User: The target is a DUF2513 domain-containing protein from Aeromonas, and the binder is a nanobody.

Target sequence: MKRDWDVIRGILLKIENEEDLFASLPDKPVWKSELSREENLKLEDDYHQAANILWGHLQILIESGFIDGATAKRVGMNKWSGGIFSPRLTMRGHDLIDTLRPVGMPQKLTKFANERGVELTLDTIKAVFGAFIGSVLA

Starting nanobody: QWQLVESGGGLVQAGGSLRLSCTASGFTFSDADMGWYRQTAGNEREWVAMISRKGVKNYADSVKGRFTISRDNAKNTVYLQMNSLKPEDTAVYYCAARLRARGGGLHWGQGTPVTVSS

Predicted structure:
């Protein structure tokens, strides 16, 4: 699963604000007789794709120490085992969202890093942000 | 000192319903996130449902559409309405709480057994 900084930013904001992490997922589809087979399968595929993106990013953020109060484990192609009980940001999670909070910042930092041959990762983002701010003030 | 006391467990036939209650004391209930876990012999506790202090609800996939969590802050009580019960729902059900303001681990009740027979 490819890292998506806008998804990461959205998750961290929702946890910080105590909002529903799953509000942006489409409804879990049930088979609808008024729709064609292809239309029903697309609704199912869209749901699983969105859910895999959300749960996959939750898993990374939990395992990397940015979030606690939740667990996420992939147990099948479209199946997740987890407990979303009282999710909260760690100290590192708060530092990360403070870096990502300005609108468009994930895109700016990604572009800045790539132009310098550096991949923007959870491990490099603090240093990349520092260099970015230094370049703007210079 | 935190106390969580579950009630409402028992024996029920498949397809039936039960309502679990958990009454809390020793902390500001309205500041706590509340939830339910369940456990079968020889297994780790499995998360079932949560309701945040702001009323945000989430459920494990295995119970979505069948179980409903709610809270009554005036009574310091969280509820789990369990409908369309299956033999697989047989477990000891535990109430859990965490204060958002303090940060820390989960606090557990003693558990209430639920048996769903065929």
């Amino acid at each position: 699963m490819k890292r998506d900084w806008d998804v990461i930013r959205g998750i961290l904001l929702k946890i910080e604000n105590e909002e529903d992490l799953f509000a942006s997922l489409p409804d879990k589809p049930v088979w609808k007789s008024e729709l064609s087979r292809e239309e029903n399968l697309k609704l199912e595929d869209d749901y699983h794709q969105a859910a895999n993106i959300l749960w996959g990013h939750l898993q990374i953020l939990i395992e990397s120490g940015f979030i606690d109060g939740a667990t996420a484990k992939r147990v099948g192609m479209n199946k997740w085992s987890g407990g979303i009980f009282s999710p909260r940001l760690t100290m590192r999670g708060h530092d990360l969202i403070d870096t990502l909070r300005p609108v468009g910042m994930p895109q700016k930092l990604t572009k800045f890093a790539n132009e310098r041959g550096v991949e923007l990762t959870l491990d490099t983002i603090k240093a990349v942000f520092g260099a970015f701010i230094g370049s703007v003030l210079a | 000192q935190w106390q969580l006391v579950e009630s409402g467990g028992g024996l029920v036939q498949a397809g039936g319903s039960l309502r679990l209650s958990c009454t809390a004391s020793g902390f500001t209930f309205s500041d706590a996130d509340m939830g339910w876990y369940r456990q079968t012999a020889g297994n780790e506790r499995e998360w079932v449902a949560m309701i945040s202090r702001k009323g945000v609800k989430n459920y494990a996939d295995s119970v979505k559409g069948r179980f409903t969590i709610s809270r009554d802050n005036a009574k310091n009580t969280v509820y789990l309405q369990m409908n369309s019960l299956k033999p697989e729902d047989t477990a000891v059900y535990y109430c859990a709480a965490r204060l958002r303001a303090r940060g820390g681990g989960l606090h557990w009740g003693q558990g209430t057994p639920v048996t769903v027979s065929s």

Where does the nanobody sit?

Model: Mainly against target loops, at N17 to F22, D68 and F85 to R88, and against the strand ending at I84. Numbering runs sequentially along each chain, not by an antibody scheme. All structures and binding effects here are computed predictions, not measurements.

User: Take the starting nanobody as the baseline. Does L to I at position 106 leave its affinity intact?

Model: No, predicted affinity actually increases. This CDR3 residue rests against target F85 before and after, so the contacts alone don't explain the gain. The mutant becomes the baseline.

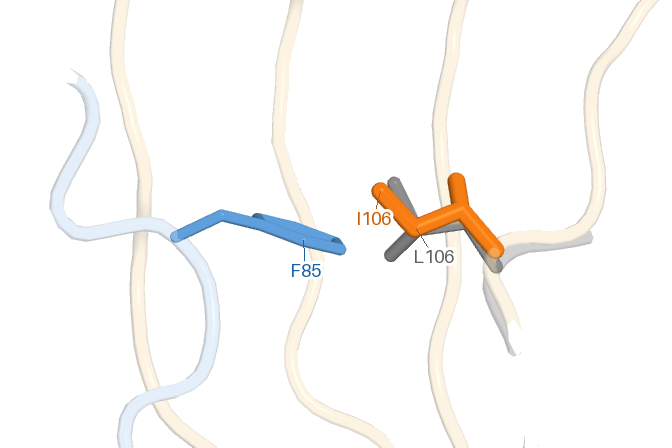
L to I at position 106 beside target F85, with the old side chain gray, the new one orange and target residues blue. Each close-up shows one of several predicted models, with close polar atoms joined by dashes; some don't hold up in repeat predictions, and the text doesn't count them.

User: Suppose someone swaps R to Y at position 100. Is that an upgrade?

Model: No, a large predicted downgrade. In CDR3, R100 lies against target E18, forms a salt bridge with it and hydrogen-bonds to the target's P87 backbone. The mutant has no reliable pose, plausibly because tyrosine cannot supply that charge.

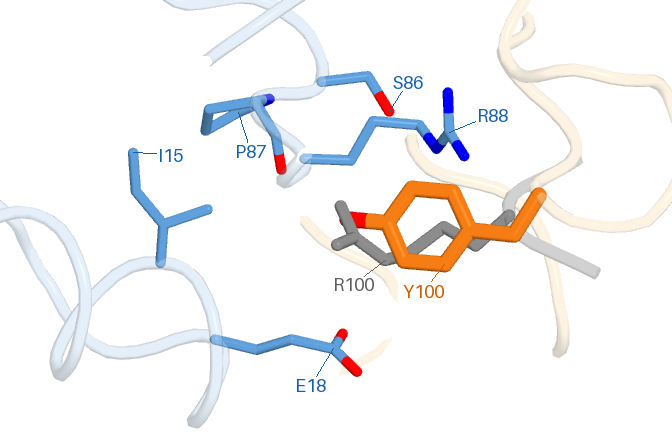
R to Y at position 100, laid onto the baseline pose, with target E18, P87 and R88.

User: Which direction does binding move with K to N at position 54?

Model: Sharply downward, in the prediction. K54 in CDR2 touches target E18 and hydrogen-bonds to the backbone of target N17. Asparagine, shorter and uncharged, keeps no consistent contact, and the nanobody takes a different pose.

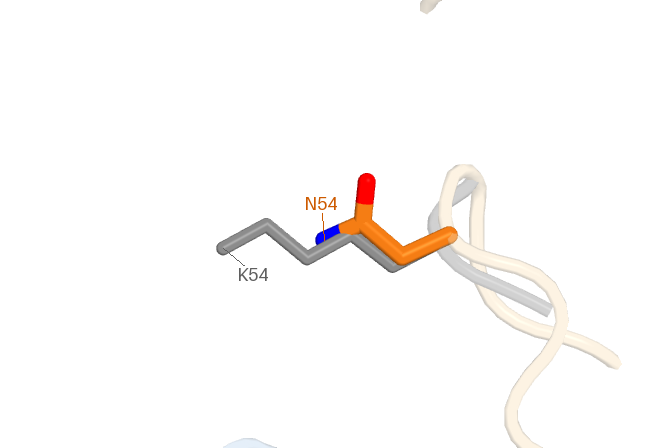
K to N at position 54, with the old binder laid onto the new pose and no target residue near enough to draw.

User: Should G to D at position 103 be considered a downgrade?

Model: No, a predicted upgrade. This CDR3 position only grazes target R88 either way, and the binder's W47 loses contact with target G82. Longer-range attraction between aspartate and R88 may help, though no salt bridge appears. D103 joins the baseline.

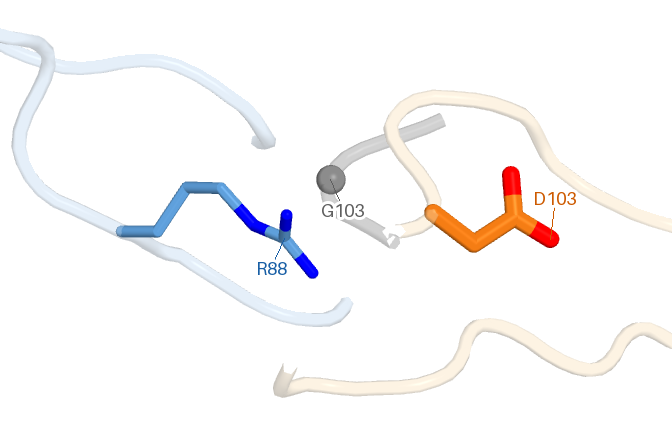
G to D at position 103, with target R88.

User: Rate this pair as positive, negative or null for affinity: D to T at position 33 and V to M at position 56.

Model: Strongly negative, by the prediction. D33 in CDR1 hydrogen-bonds to target S86, while V56 in CDR2 leans on target D20. The mutant cannot be placed with confidence, and either mutation could be responsible.

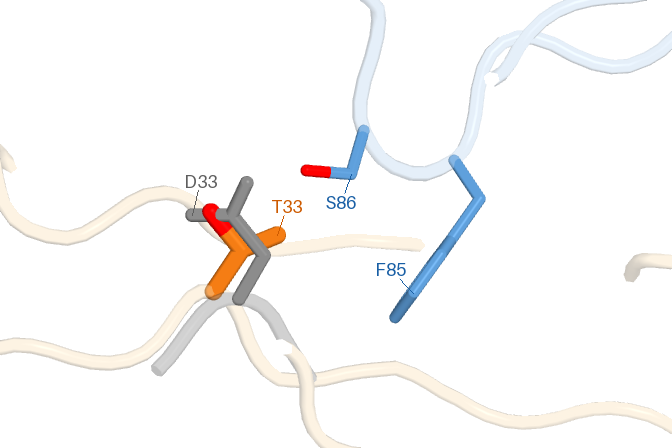
D to T at position 33, with target F85 and S86.

User: Do G to N at position 35 and I to V at position 106 together leave affinity intact?

Model: No, computed affinity rises. Glycine in CDR1 hardly reaches target F85, whereas asparagine sits against it and hydrogen-bonds to its backbone. V106 still meets F85. Elsewhere in the binder, M50 gains contact with target I84, Y37 and A96 lose F85, and K54 loses its bond to target N17. Both mutations carry forward.

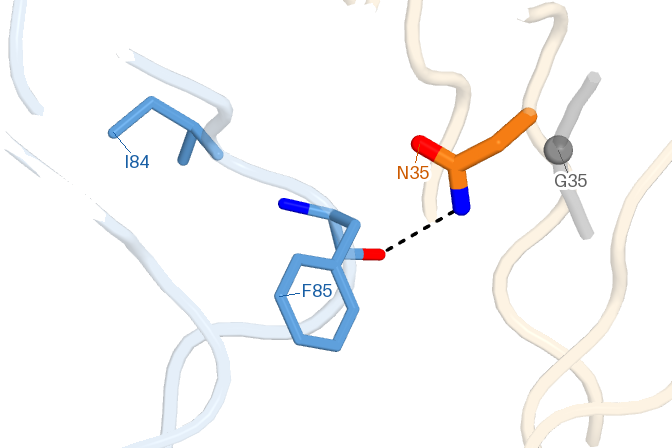
G to N at position 35, with target I84 and F85.

User: Suppose we go back, V to I at position 106. Is that an upgrade?

Model: No, the prediction is more of a wash. Both branched side chains contact target F85, so the extra carbon seems dispensable. That points to N35 as the source of the previous gain. V106 stays.

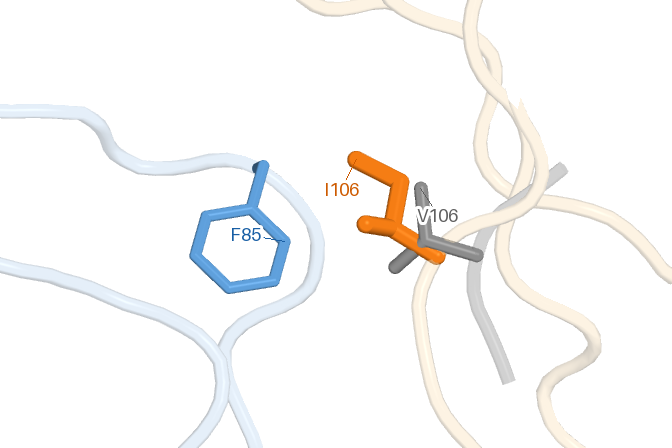
V to I at position 106, with target F85.

User: Which way does binding move with R to K at position 100 plus G to R at position 104?

Model: Downward, as modelled. Lysine keeps the contact with target E18 and the bond to the target's P87 backbone, but loses the salt bridge. Position 104 in CDR3 only brushes target R88 in either form. The missing bridge or the added positive charge near R88 could be the cost.

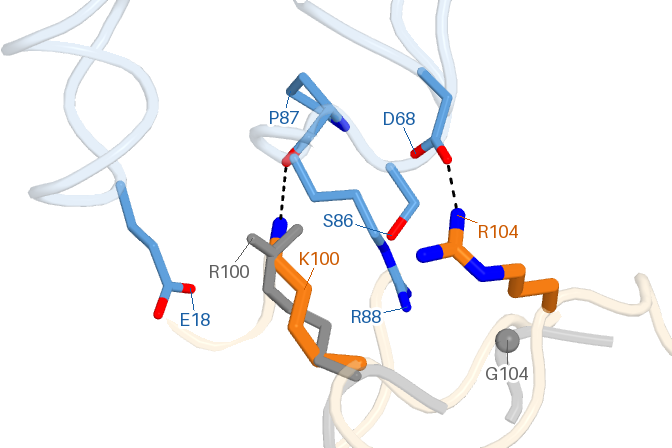
R to K at position 100 and G to R at position 104, with target E18, P87 and R88.

User: Does R to E at position 98 count as a downgrade from the baseline?

Model: Yes, a severe predicted downgrade. R98 in CDR3 forms a salt bridge with target D68 and lies along target F85, S86 and R88. Glutamate would face D68 with a like charge, which may be why no dependable pose emerges.

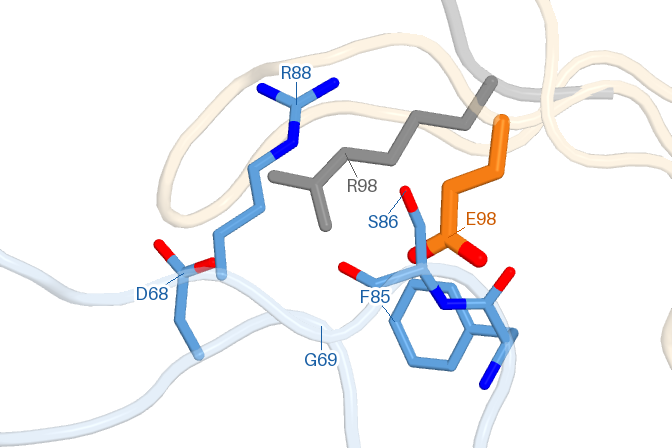
R to E at position 98, laid onto the baseline pose, with target D68, F85, S86 and R88.

User: How would you rate N to G at position 35 for affinity?

Model: Negative, the prediction says. The hydrogen bond and close contact with target F85 go, as does binder M50's contact with target I84. The binder's Y37, A96 and K54 regain their earlier contacts, apparently without making up the loss. This single reversal isolates the value of N35, which stays.

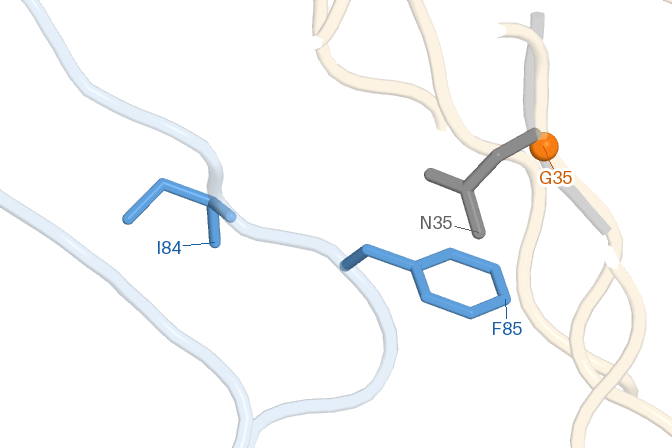
N to G at position 35, with target I84 and F85.

User: Does R to S at position 100 leave affinity intact?

Model: No, predicted affinity drops steeply. Serine loses arginine's links to target E18 and P87 and merely skims target R88. Alongside the tyrosine and lysine mutants, this suggests the position needs arginine's reach and broad charged tip.

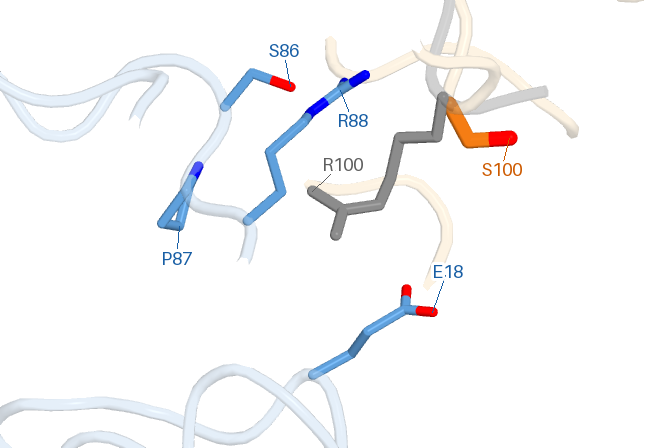
R to S at position 100, with target E18, P87 and R88.

User: Suppose someone combines N to S at position 35 with G to W at position 104. An upgrade?

Model: No, a major computed downgrade, with no trustworthy pose. Serine may be too short to bond to the target's F85 backbone as N35 does, or tryptophan may crowd the loop near target R88. The two effects cannot be separated here.

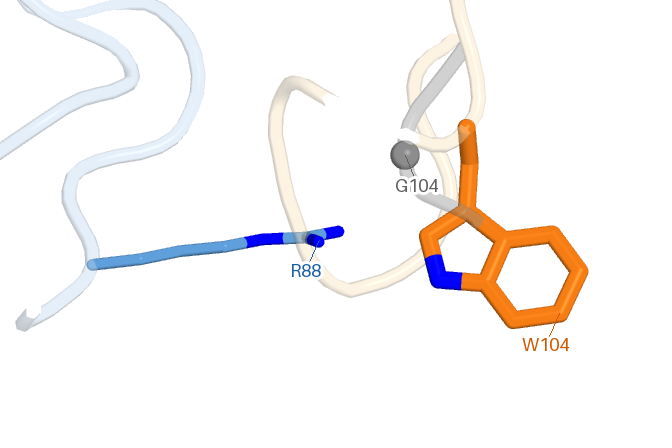
G to W at position 104, laid onto the baseline pose, with target R88.

User: Where does binding go with K to N at position 54 and V to Y at position 56?

Model: Far downward, by the prediction. In the baseline, K54 touches target E18 and V56 touches target E19 and D20, while the mutant has no convincing placement. N54 already fares badly alone in an earlier baseline, so this says little about tyrosine.

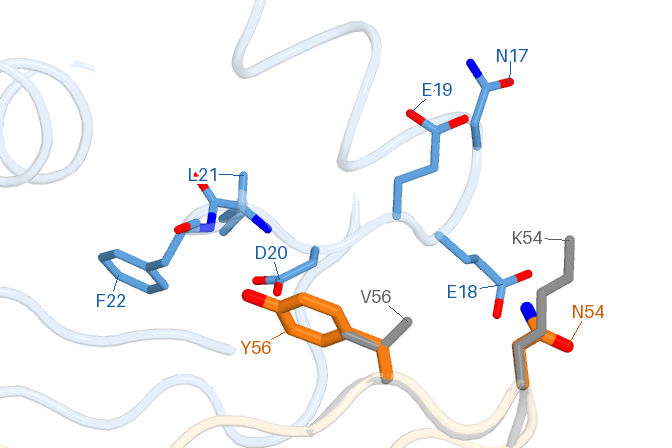
K to N at position 54 and V to Y at position 56, laid onto the baseline pose, with target N17 through F22.

User: Should N to H at position 58 with L to S at position 99 be considered a downgrade?

Model: No, a modelled upgrade. N58 in CDR2 meets only target F22, whereas the histidine ring reaches D20, L21, F22 and I84. In CDR3, position 99 gives up a backbone hydrogen bond to target R88, and the binder's K54 recovers its bond to target N17. Histidine's wider contact is a plausible cause, though neither mutation is tested alone. Both enter the baseline.

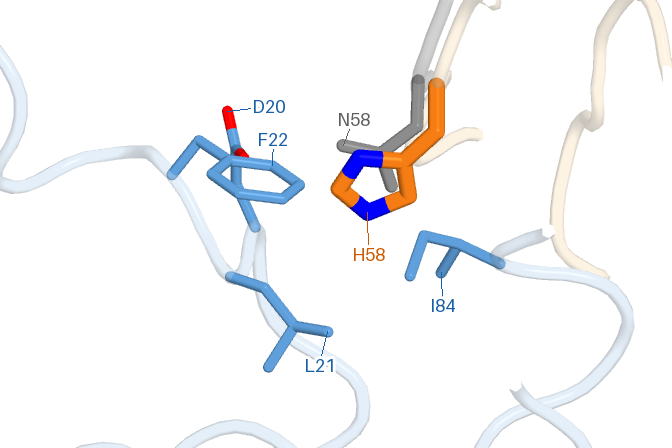
N to H at position 58, with target D20, L21, F22 and I84.

User: Rate N to I at position 35: positive, negative or null?

Model: Strongly negative, as computed, and the pose becomes uncertain. Isoleucine's side chain cannot hydrogen-bond to the target's F85 backbone. Glycine cannot either, yet retains a pose, so isoleucine's branched bulk probably adds a problem of fit.

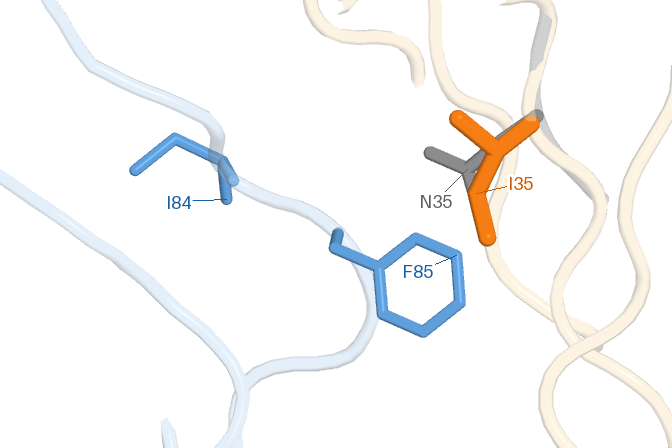
N to I at position 35, laid onto the baseline pose, with target I84 and F85.

User: Is affinity intact after R to Y at position 98 and S to A at position 99?

Model: No, expected affinity falls sharply, and no clear pose remains. S99 has only a glancing contact with target R88, while R98 pairs with target D68. Losing that salt bridge is the likelier cause, consistent with the glutamate mutant, but alanine may contribute.

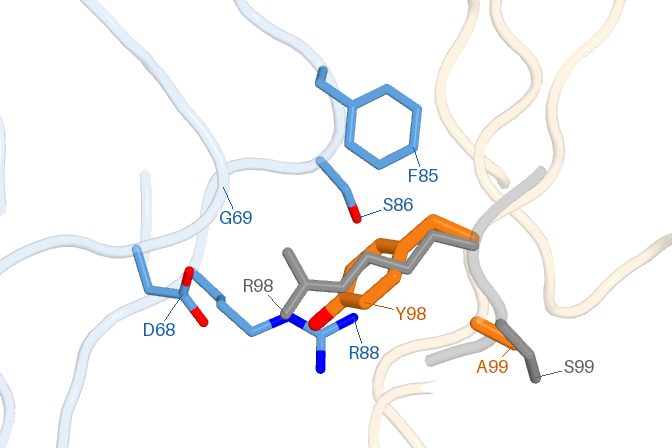
R to Y at position 98 and S to A at position 99, laid onto the baseline pose, with target D68, S86 and R88.

User: Which design ranks best overall?

Model: The one carrying N35, H58, S99, D103 and V106. It is predicted to bind far better than the start, with a confidently modelled interface.

Its sequence: QWQLVESGGGLVQAGGSLRLSCTASGFTFSDADMNWYRQTAGNEREWVAMISRKGVKHYADSVKGRFTISRDNAKNTVYLQMNSLKPEDTAVYYCAARSRARDGGVHWGQGTPVTVSS

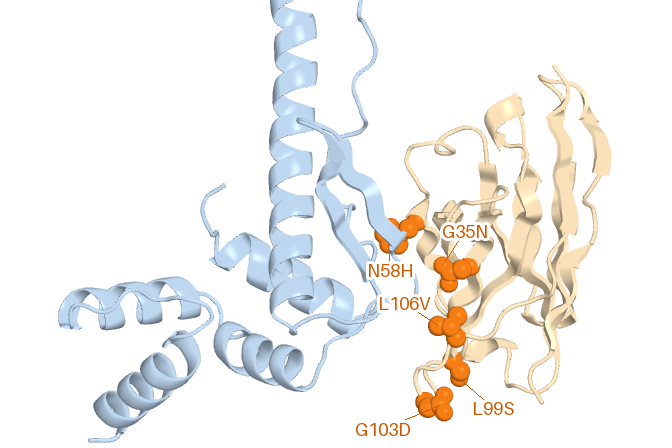
The whole final complex, target pale blue and binder pale orange, with side chains that differ from the start as orange spheres.

User: What does this target want from a binder?

Model: The predictions favor long, positive side chains facing its acidic residues: binder R98 at target D68, and R100 and K54 at target E18. Around target F85, they favor asparagine at binder position 35 to bond with the backbone, and valine or isoleucine at 106 for hydrophobic contact. They also favor aspartate at 103 near target R88, and histidine at 58 against target D20 to F22 and I84, at least when paired with serine at 99.

They argue against replacing R98 or R100, shortening K54 to asparagine, or putting glycine or isoleucine at 35. Threonine at 33 and larger residues at 56 or 104 appear only in unfavorable double mutants, so the case against each is less certain.